# Reading a nanobody interface: substitutions against a Euzebyales dodecin-domain protein

Target, a dodecin domain-containing protein from Euzebyales: MAVLNSIELQGVSETGWREAANEALSEAGRTLRHIRRMDVLGTSAAVGSDGAVTEYRAQVRLTFEVETAHEREGRAGATPQGRPPRAGR

Starting nanobody (VHH), the binder: DVQLVESGGGLVQPGGSLRLSCAASESISSIILLAWYRQGPGEQRELVAVISSIGSTLYADSVKGRFTISRDNAKNMVYLLMSNLRPEDTAVYYCNRSIGGPWGQGTQVTVSS

Backbone model:
Amino acid sequence: MAVLNSIELQGVSETGWREAANEALSEAGRTLRHIRRMDVLGTSAAVGSDGAVTEYRAQVRLTFEVETAHEREGRAGATPQGRPPRAGR
Amino acid sequence: DVQLVESGGGLVQPGGSLRLSCAASESISSIILLAWYRQGPGEQRELVAVISSIGSTLYADSVKGRFTISRDNAKNMVYLLMSNLRPEDTAVYYCNRSIGGPWGQGTQVTVSS
């Protein structure tokens, strides 16, 4: 049975808050497998000396599945350098 | 691409402690997630710990309460403090931002009495 875990992170964008949240999700997908949920916890923006927004920021919580210790104990890799753990597993 | 180089491994007795280091070739302050992975003999590489750019952390169940991941953006370093080590923690440990690679040489940790 998979266990749900979560981690909070921040994405940034020059375009908008939706894009900032999507950046966080996209970057996390390089590291974490089986991301199932994104909660936007808050937004903020950096404002420049001319009053314009220079950076949109989105704090998100990503929830994802991980394998249990029982499942992990049964696994073995064939080639350590040739087959890294997969994203989205 | 940022280059990540692991160090600090060694031979320790059960119950011992060790701190692994991961040196980055460039700034890590904008890298959203950094992680430690490990691969034991005959096993697949598995996620051990994750740290975000805002300091949030996550650990595999098998290491919770014993391992601590941290990052020092000013020094471009990621650390893994391992305490109360057990023989099953024996593995090559890797630091990485992407599960798809590229992977460094890693650093060997051997826990044996």
């Amino acid at each position: 049975m998979a266990v749900l875990n979560s981690i909070e992170l921040q994405g940034v964008s020059e375009t908008g808050w939706r894009e900032a949240a999507n950046e966080a999700l996209s970057e996390a997908g390089r590291t974490l497998r089986h991301i199932r949920r994104m909660d936007v916890l808050g937004t903020s923006a950096a404002v420049g000396s001319d009053g314009a927004v220079t950076e949109y920021r989105a704090q998100v919580r990503l929830t994802f599945e991980v394998e249990t210790a029982h499942e992990r104990e049964g696994r073995a890799g064939a080639t350590p350098q040739g087959r890294p753990p997969r994203a989205g597993r | 691409d940022v280059q990540l180089v692991e160090s600090g491994g060694g031979l320790v007795q059960p119950g011992g402690s060790l701190r692994l280091s991961c040196a980055a070739s460039e700034s890590i302050s904008s890298i959203i997630l950094l992680a430690w992975y490990r691969q034991g003999p005959g096993e697949q590489r598995e996620l051990v710990a994750v740290i975000s750019s805002i300091g949030s952390t996550l650990y595999a169940d098998s290491v919770k309460g014993r391992f601590t991941i941290s990052r020092d953006n000013a020094k471009n370093m990621v650390y893994l403090l391992m305490s109360n080590l057990r023989p099953e923690d024996t593995a090559v440990y890797y630091c990485n931002r992407s599960i798809g690679g590229p992977w460094g040489q890693g650093t060997q940790v051997t826990v044996s009495s």

## The site

Both chains are numbered sequentially, with no antibody numbering scheme. The binder's CDR2 lies along a target strand that includes N5, I7, E8 and L9. CDR1 and CDR3 meet the helix carrying target E27, A28, R30 and T31, and the loop after it. From the framework, binder Y37 hydrogen-bonds to the backbone of target T31, and binder E46 pairs with target R72.

No experiment stands behind these structures or binding outcomes; all are predictions. Each design is compared with the working design, the best so far, which is initially the starting nanobody.

## A35T

Under A35T, predicted affinity for the target holds steady. In CDR1, alanine only grazes target T31, whereas threonine packs against it. However, the pose shifts, and binder L33, E46 and S56 lose contacts with target T31, R72 and I7, respectively. Gain and losses may cancel, and A35 stays.

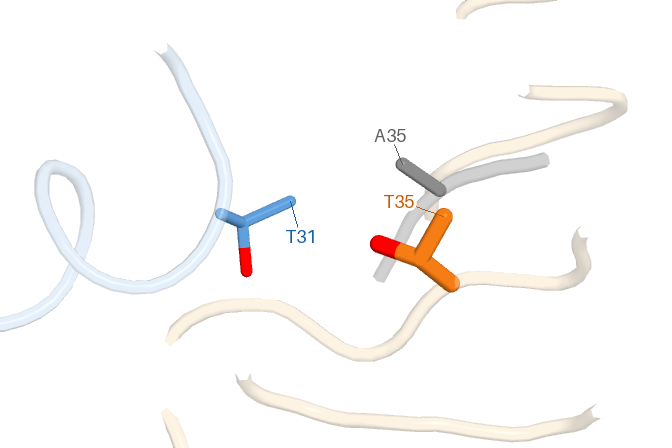
A35T beside target T31, with the old side chain gray, the new one orange and target residues blue. Here and below, any dashes link polar atoms that lie close in one sampled model; the text goes by what most predictions agree on, which may be fewer bonds.

## S52L

For the S52L variant, computed binding is far weaker than that of the working design. This CDR2 serine hydrogen-bonds to the backbone of target E8. Leucine is bulkier and has no hydroxyl, and no reliable pose emerges. Space against the strand may be tight.

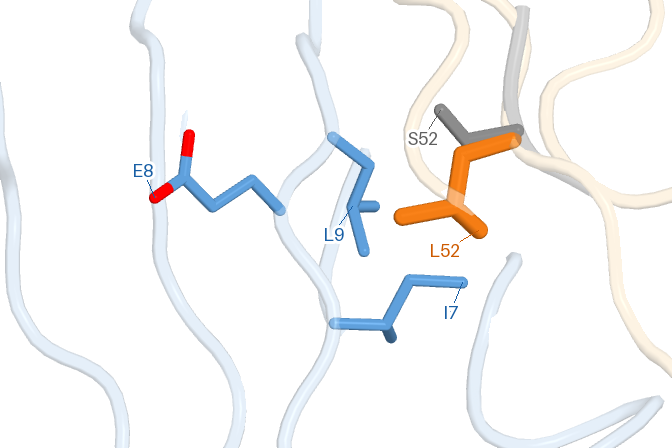
S52L laid onto the earlier design's pose, with target I7, E8 and L9.

## S52Y

S52Y is expected to leave the binder much less able to bind the target. Tyrosine has a hydroxyl, but beyond a large ring, poorly placed to copy serine's bond to the target E8 backbone. Again the pose is uncertain, so crowding is only an inference. S52 is retained.

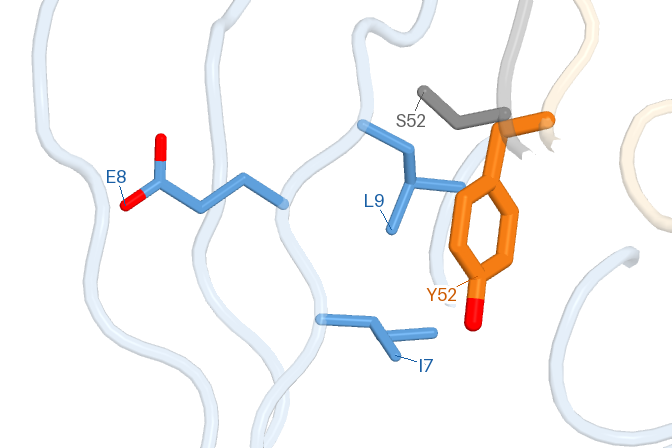
S52Y with target I7, E8 and L9.

## L33N

Applied to this binder, L33N is predicted to be highly detrimental to binding. The CDR1 leucine rests on target A28, T31 and L32, a largely nonpolar patch. With asparagine, no dependable pose is found. An amide probably pays to shed its water here and gets little back, so the leucine stays.

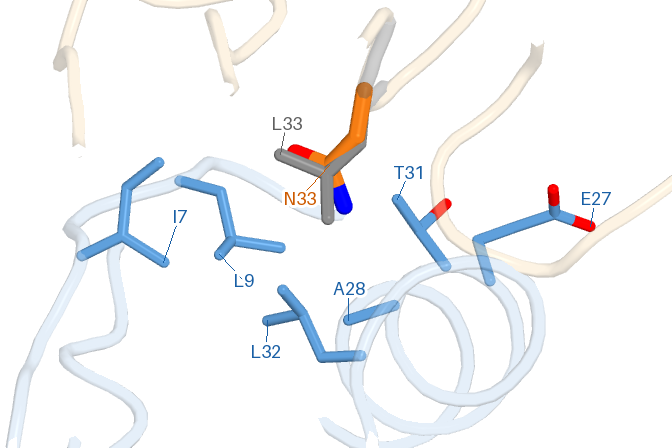
L33N laid onto the earlier design's pose, with target I7, L9, E27, A28, T31 and L32.

## I54P

I54P weakens the modelled interaction with the target. Isoleucine in CDR2 covers target E8 and L9, while proline reaches only L9. The pose moves, and binder S56 leaves target I7. Proline's shorter reach and constrained backbone could both contribute, and it is not adopted.

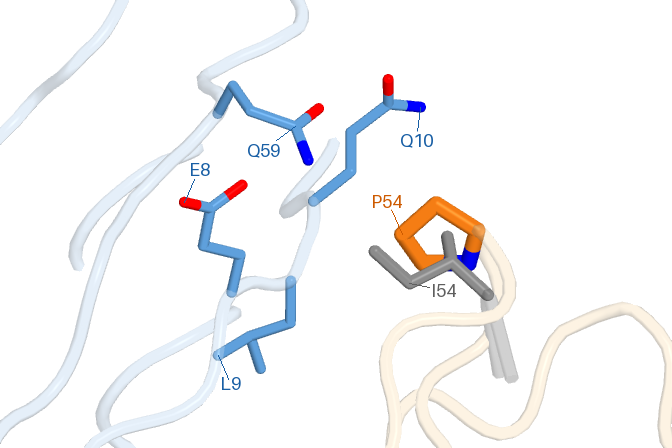
I54P with target E8, L9, Q10 and Q59.

## G100D

Under G100D, predicted affinity goes up. The CDR3 glycine has no lasting contact with the target, but aspartate forms a salt bridge with target R33. Binder L58 also picks up target I7. A negative charge plausibly suits this arginine-rich region, though the bridge need not be the cause of the gain. G100D enters the working design.

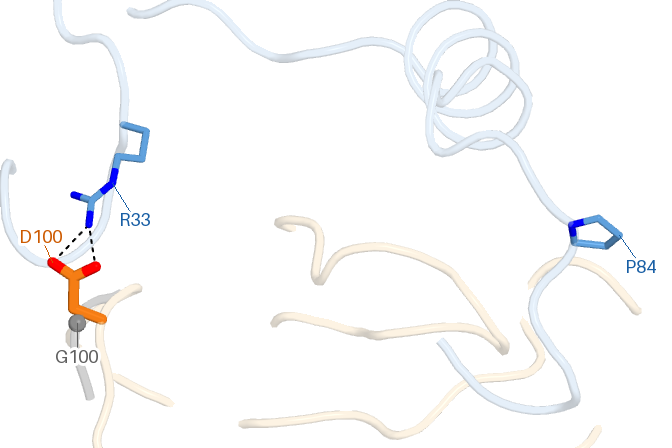
G100D with target R33 and P84.

## R97Y

The R97Y variant's computed binding is weaker than that of the working design. This CDR3 arginine forms a salt bridge with target E27, packs against target R30 despite their like charges, and hydrogen-bonds through its backbone to target T31. Tyrosine keeps the R30 packing but loses the bridge and part of the backbone bonding. Elsewhere, binder R45 gains target P84 and binder L58 loses target I7. The missing charge pair is a likely cost.

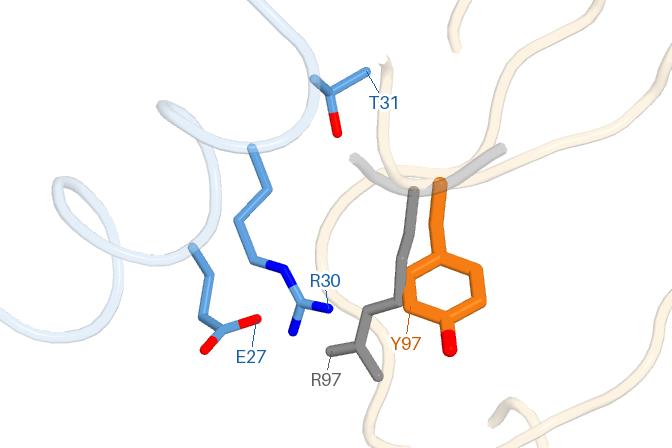
R97Y with target E27, R30 and T31.

## R97T

R97T is expected to leave the binder less able to bind. Threonine retains a backbone hydrogen bond to target T31, but gives up the E27 bridge, the R30 packing and the backbone-to-backbone bond. Binder L58 again loses target I7. With both neutral replacements, pairing with E27 seems to be worth more than relieving repulsion from R30. R97 remains.

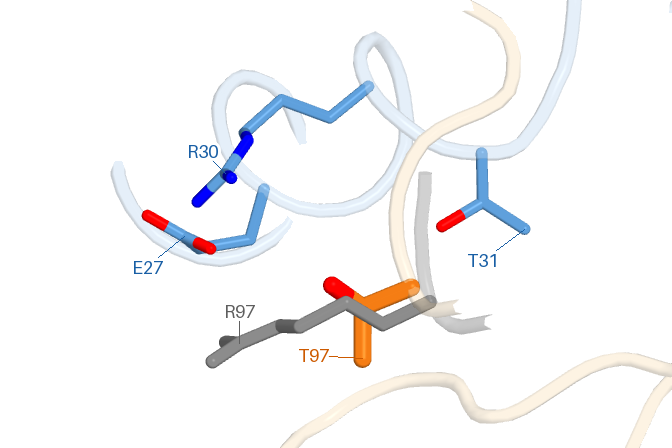
R97T with target E27, R30 and T31.

## V50E

V50E is predicted to be very harmful to binding. The CDR2 valine sits against target I7, whereas glutamate hydrogen-bonds to target T31. The pose shifts, binder L33 comes away from target T31 and L32, and binder E46 loses its bridge to target R72. A new hydrogen bond apparently cannot pay for a charge in nonpolar surroundings. V50 is kept.

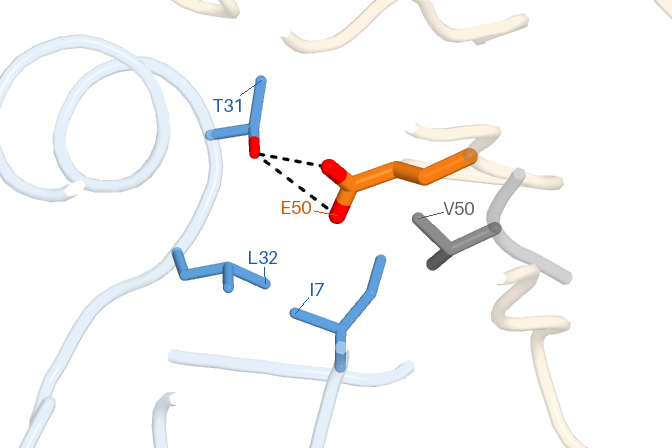
V50E with target I7, T31 and L32.

## L58N

L58N strengthens the modelled interaction. This CDR2 leucine packs against target N5, S6, I7 and F64. Asparagine still touches N5 and F64, and adds hydrogen bonds to N5 and the S6 backbone. Binder S52 takes up target I7 as binder S56 releases it, and binder I54 gains target E8.

Compare binder position 33: here the amide finds polar partners, which probably explains the benefit. L58N is carried forward.

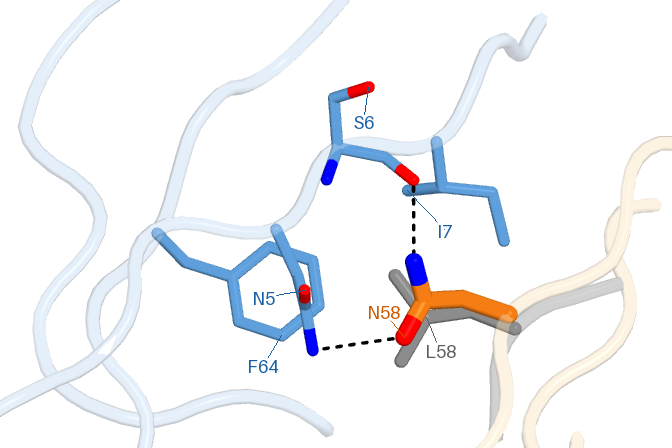
L58N with target N5, S6, I7 and F64.

## I99M

Under I99M, predicted affinity is about unchanged. Both CDR3 residues make a backbone-to-backbone hydrogen bond with target R30 and lean on target R33. Methionine also reaches target T31 and L32, but binder D100 loses its bridge to R33. Either the changes offset each other or neither matters much. I99 stays.

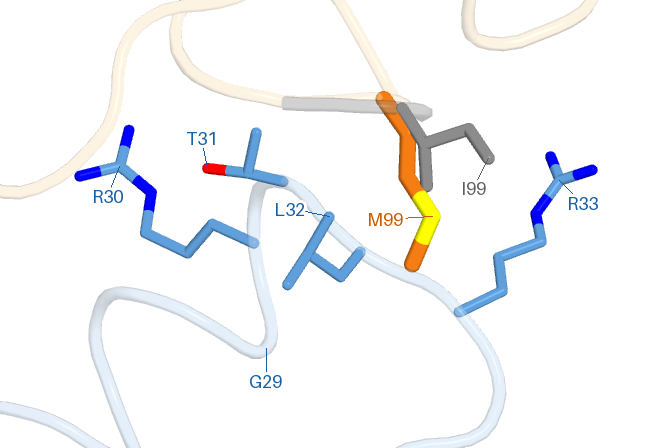
I99M with target G29, R30, T31, L32 and R33.

## S53N

For the S53N variant, computed binding is stronger than that of the working design. Serine in CDR2 only brushes target Q10, while the longer asparagine hydrogen-bonds to its backbone. Extending the polar contacts along the strand is the likely benefit. S53N joins G100D and L58N in the working design.

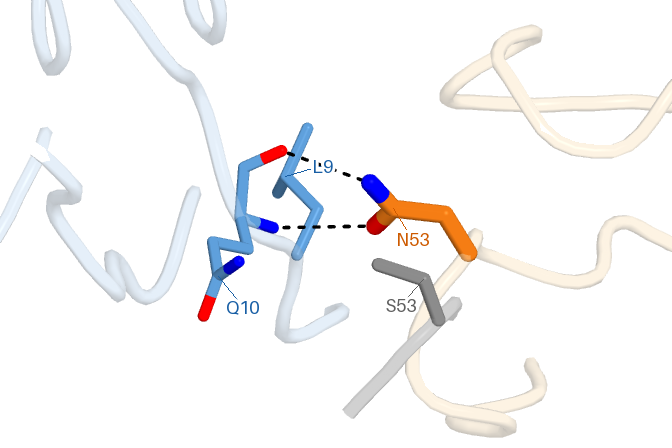
S53N with target L9 and Q10.

## S52N

S52N is expected to leave the binder far less able to bind. In the working design, serine touches target I7 and L9 and bonds to the E8 backbone. Asparagine preserves that bond and the L9 contact, but loses I7. Its neighbors suffer too: binder N53 loses its bond to target Q10, and binder I54 lifts off target E8 and L9. Hydrogen bonding alone seems insufficient, and the small serine stays.

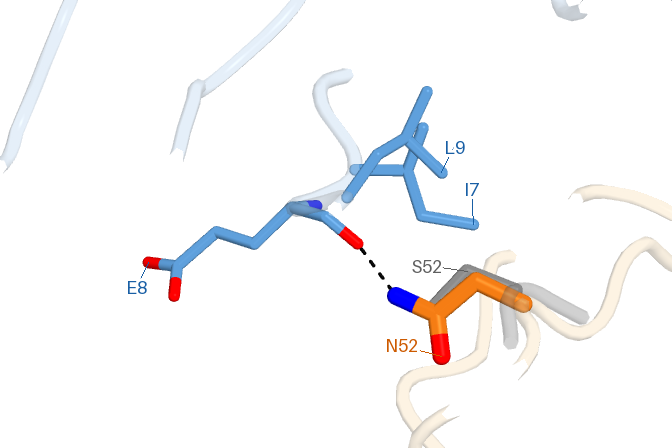
S52N with target I7, E8 and L9.

## S56N

S56N is predicted to be neutral for binding. Serine and asparagine both touch target E8 and hydrogen-bond to its backbone, and asparagine also reaches target I7. This CDR2 position appears roomier than position 52, but the added contact brings no clear benefit, so S56 is retained.

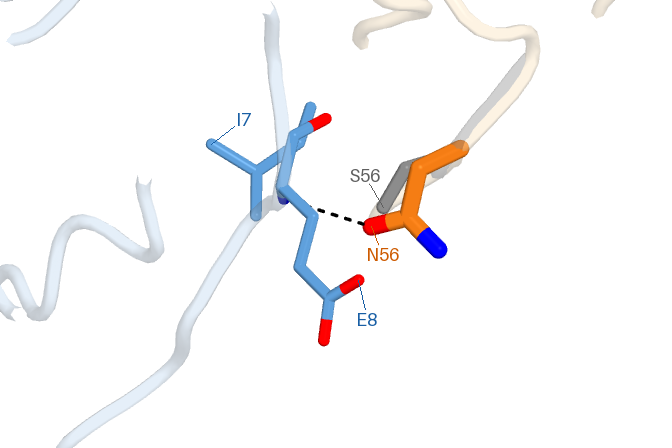
S56N with target I7 and E8.

## A35I

A35I weakens the modelled interaction. Like threonine, isoleucine packs against target T31, which alanine hardly reaches. Meanwhile binder L33 loses target L9. Both larger residues cost L33 a contact, suggesting that bulk here disturbs nearby packing. The alanine stays.

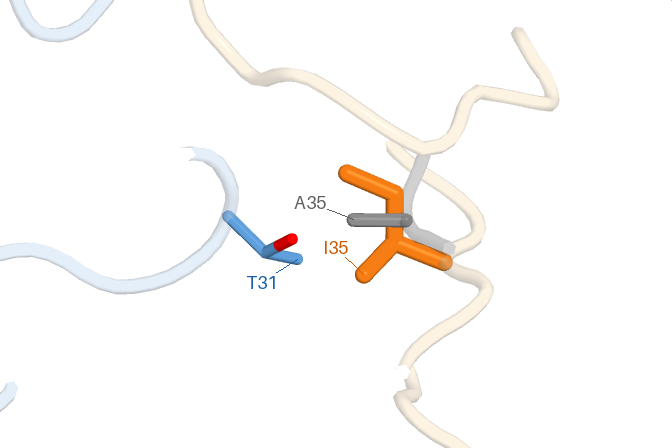
A35I with target T31.

## S52Y with G100D + L58N + S53N

Under S52Y in this background, predicted affinity drops sharply. Serine nestles against target I7 and L9 while bonding to the E8 backbone, and tyrosine again yields no trustworthy pose. The substitutions adopted since do not appear to make room for a ring, and S52 is kept.

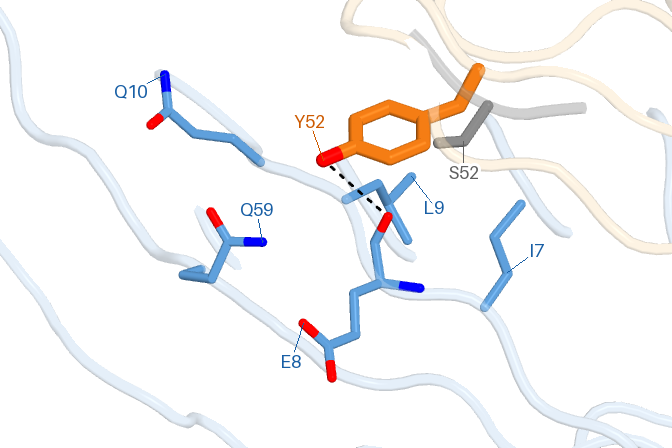
S52Y with target I7, E8, L9, Q10 and Q59.

## I32L

The I32L variant's computed binding is on par with that of the working design. Isoleucine in CDR1 packs against target L9 and E27. Leucine keeps both and adds target E23 and A24, while binder L33 gains target I7. The contacts do not explain why this wider footprint brings no gain. I32 remains.

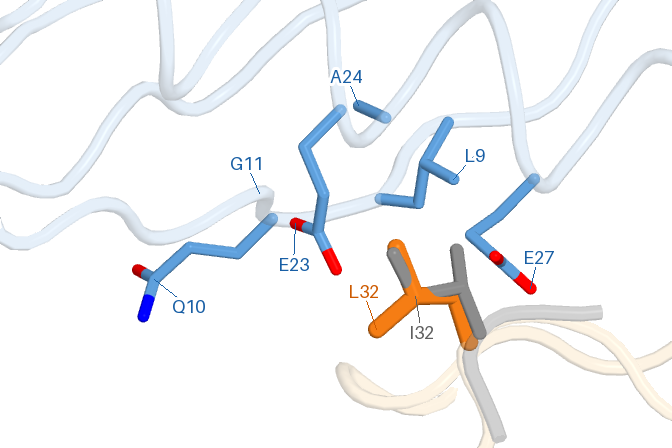
I32L with target L9, Q10, G11, E23, A24 and E27.

## D100Y

D100Y is expected to leave the binder about as able to bind. In the current pose, aspartate only skims target R30 and R33, and tyrosine likewise skims target G29 and R30. Binder N53 gains packing with target Q10, and binder I99 with target T31. The earlier salt bridge thus looks dispensable, and the G100D gain might partly reflect replacing a flexible glycine. D100 stays.

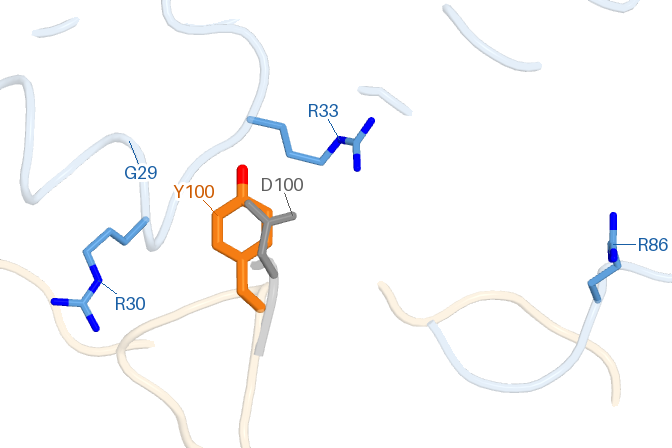
D100Y with target G29, R30, R33 and R86.

## What this target wants from a binder

The best design overall is S53N + L58N + G100D: DVQLVESGGGLVQPGGSLRLSCAASESISSIILLAWYRQGPGEQRELVAVISNIGSTNYADSVKGRFTISRDNAKNMVYLLMSNLRPEDTAVYYCNRSIDGPWGQGTQVTVSS

Its predicted binding is far stronger than that of the starting nanobody, and its interface is modelled with confidence.

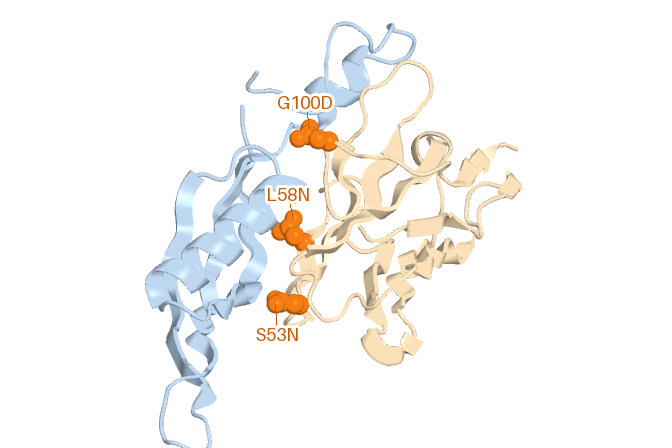
The whole final complex, target pale blue and binder pale orange, with side chains that differ from the start as orange spheres.

Along the target strand, the predictions favor polar side chains that reach the backbone: binder N58 at target S6, binder S52 and S56 at target E8, and binder N53 at target Q10. Position 52 seems to need serine's small size, while 56 also accepts asparagine.

They favor aliphatic side chains at binder L33, V50 and I54, which together cover target I7, L9, A28 and L32. Binder position 32 takes isoleucine or leucine. At the helix, they favor binder R97, paired with target E27. Binder position 99 bonds through its backbone and accepts isoleucine or methionine. At 100, aspartate is preferred to glycine, and tyrosine does about as well. Framework Y37 and E46 also contact the target, but their importance is untested.

The predictions argue against larger residues at binder position 52, asparagine at 33, glutamate at 50, proline at 54, isoleucine at 35 and neutral replacements at 97. Added packing alone is not enough, and a new contact is best judged alongside what its neighbors lose.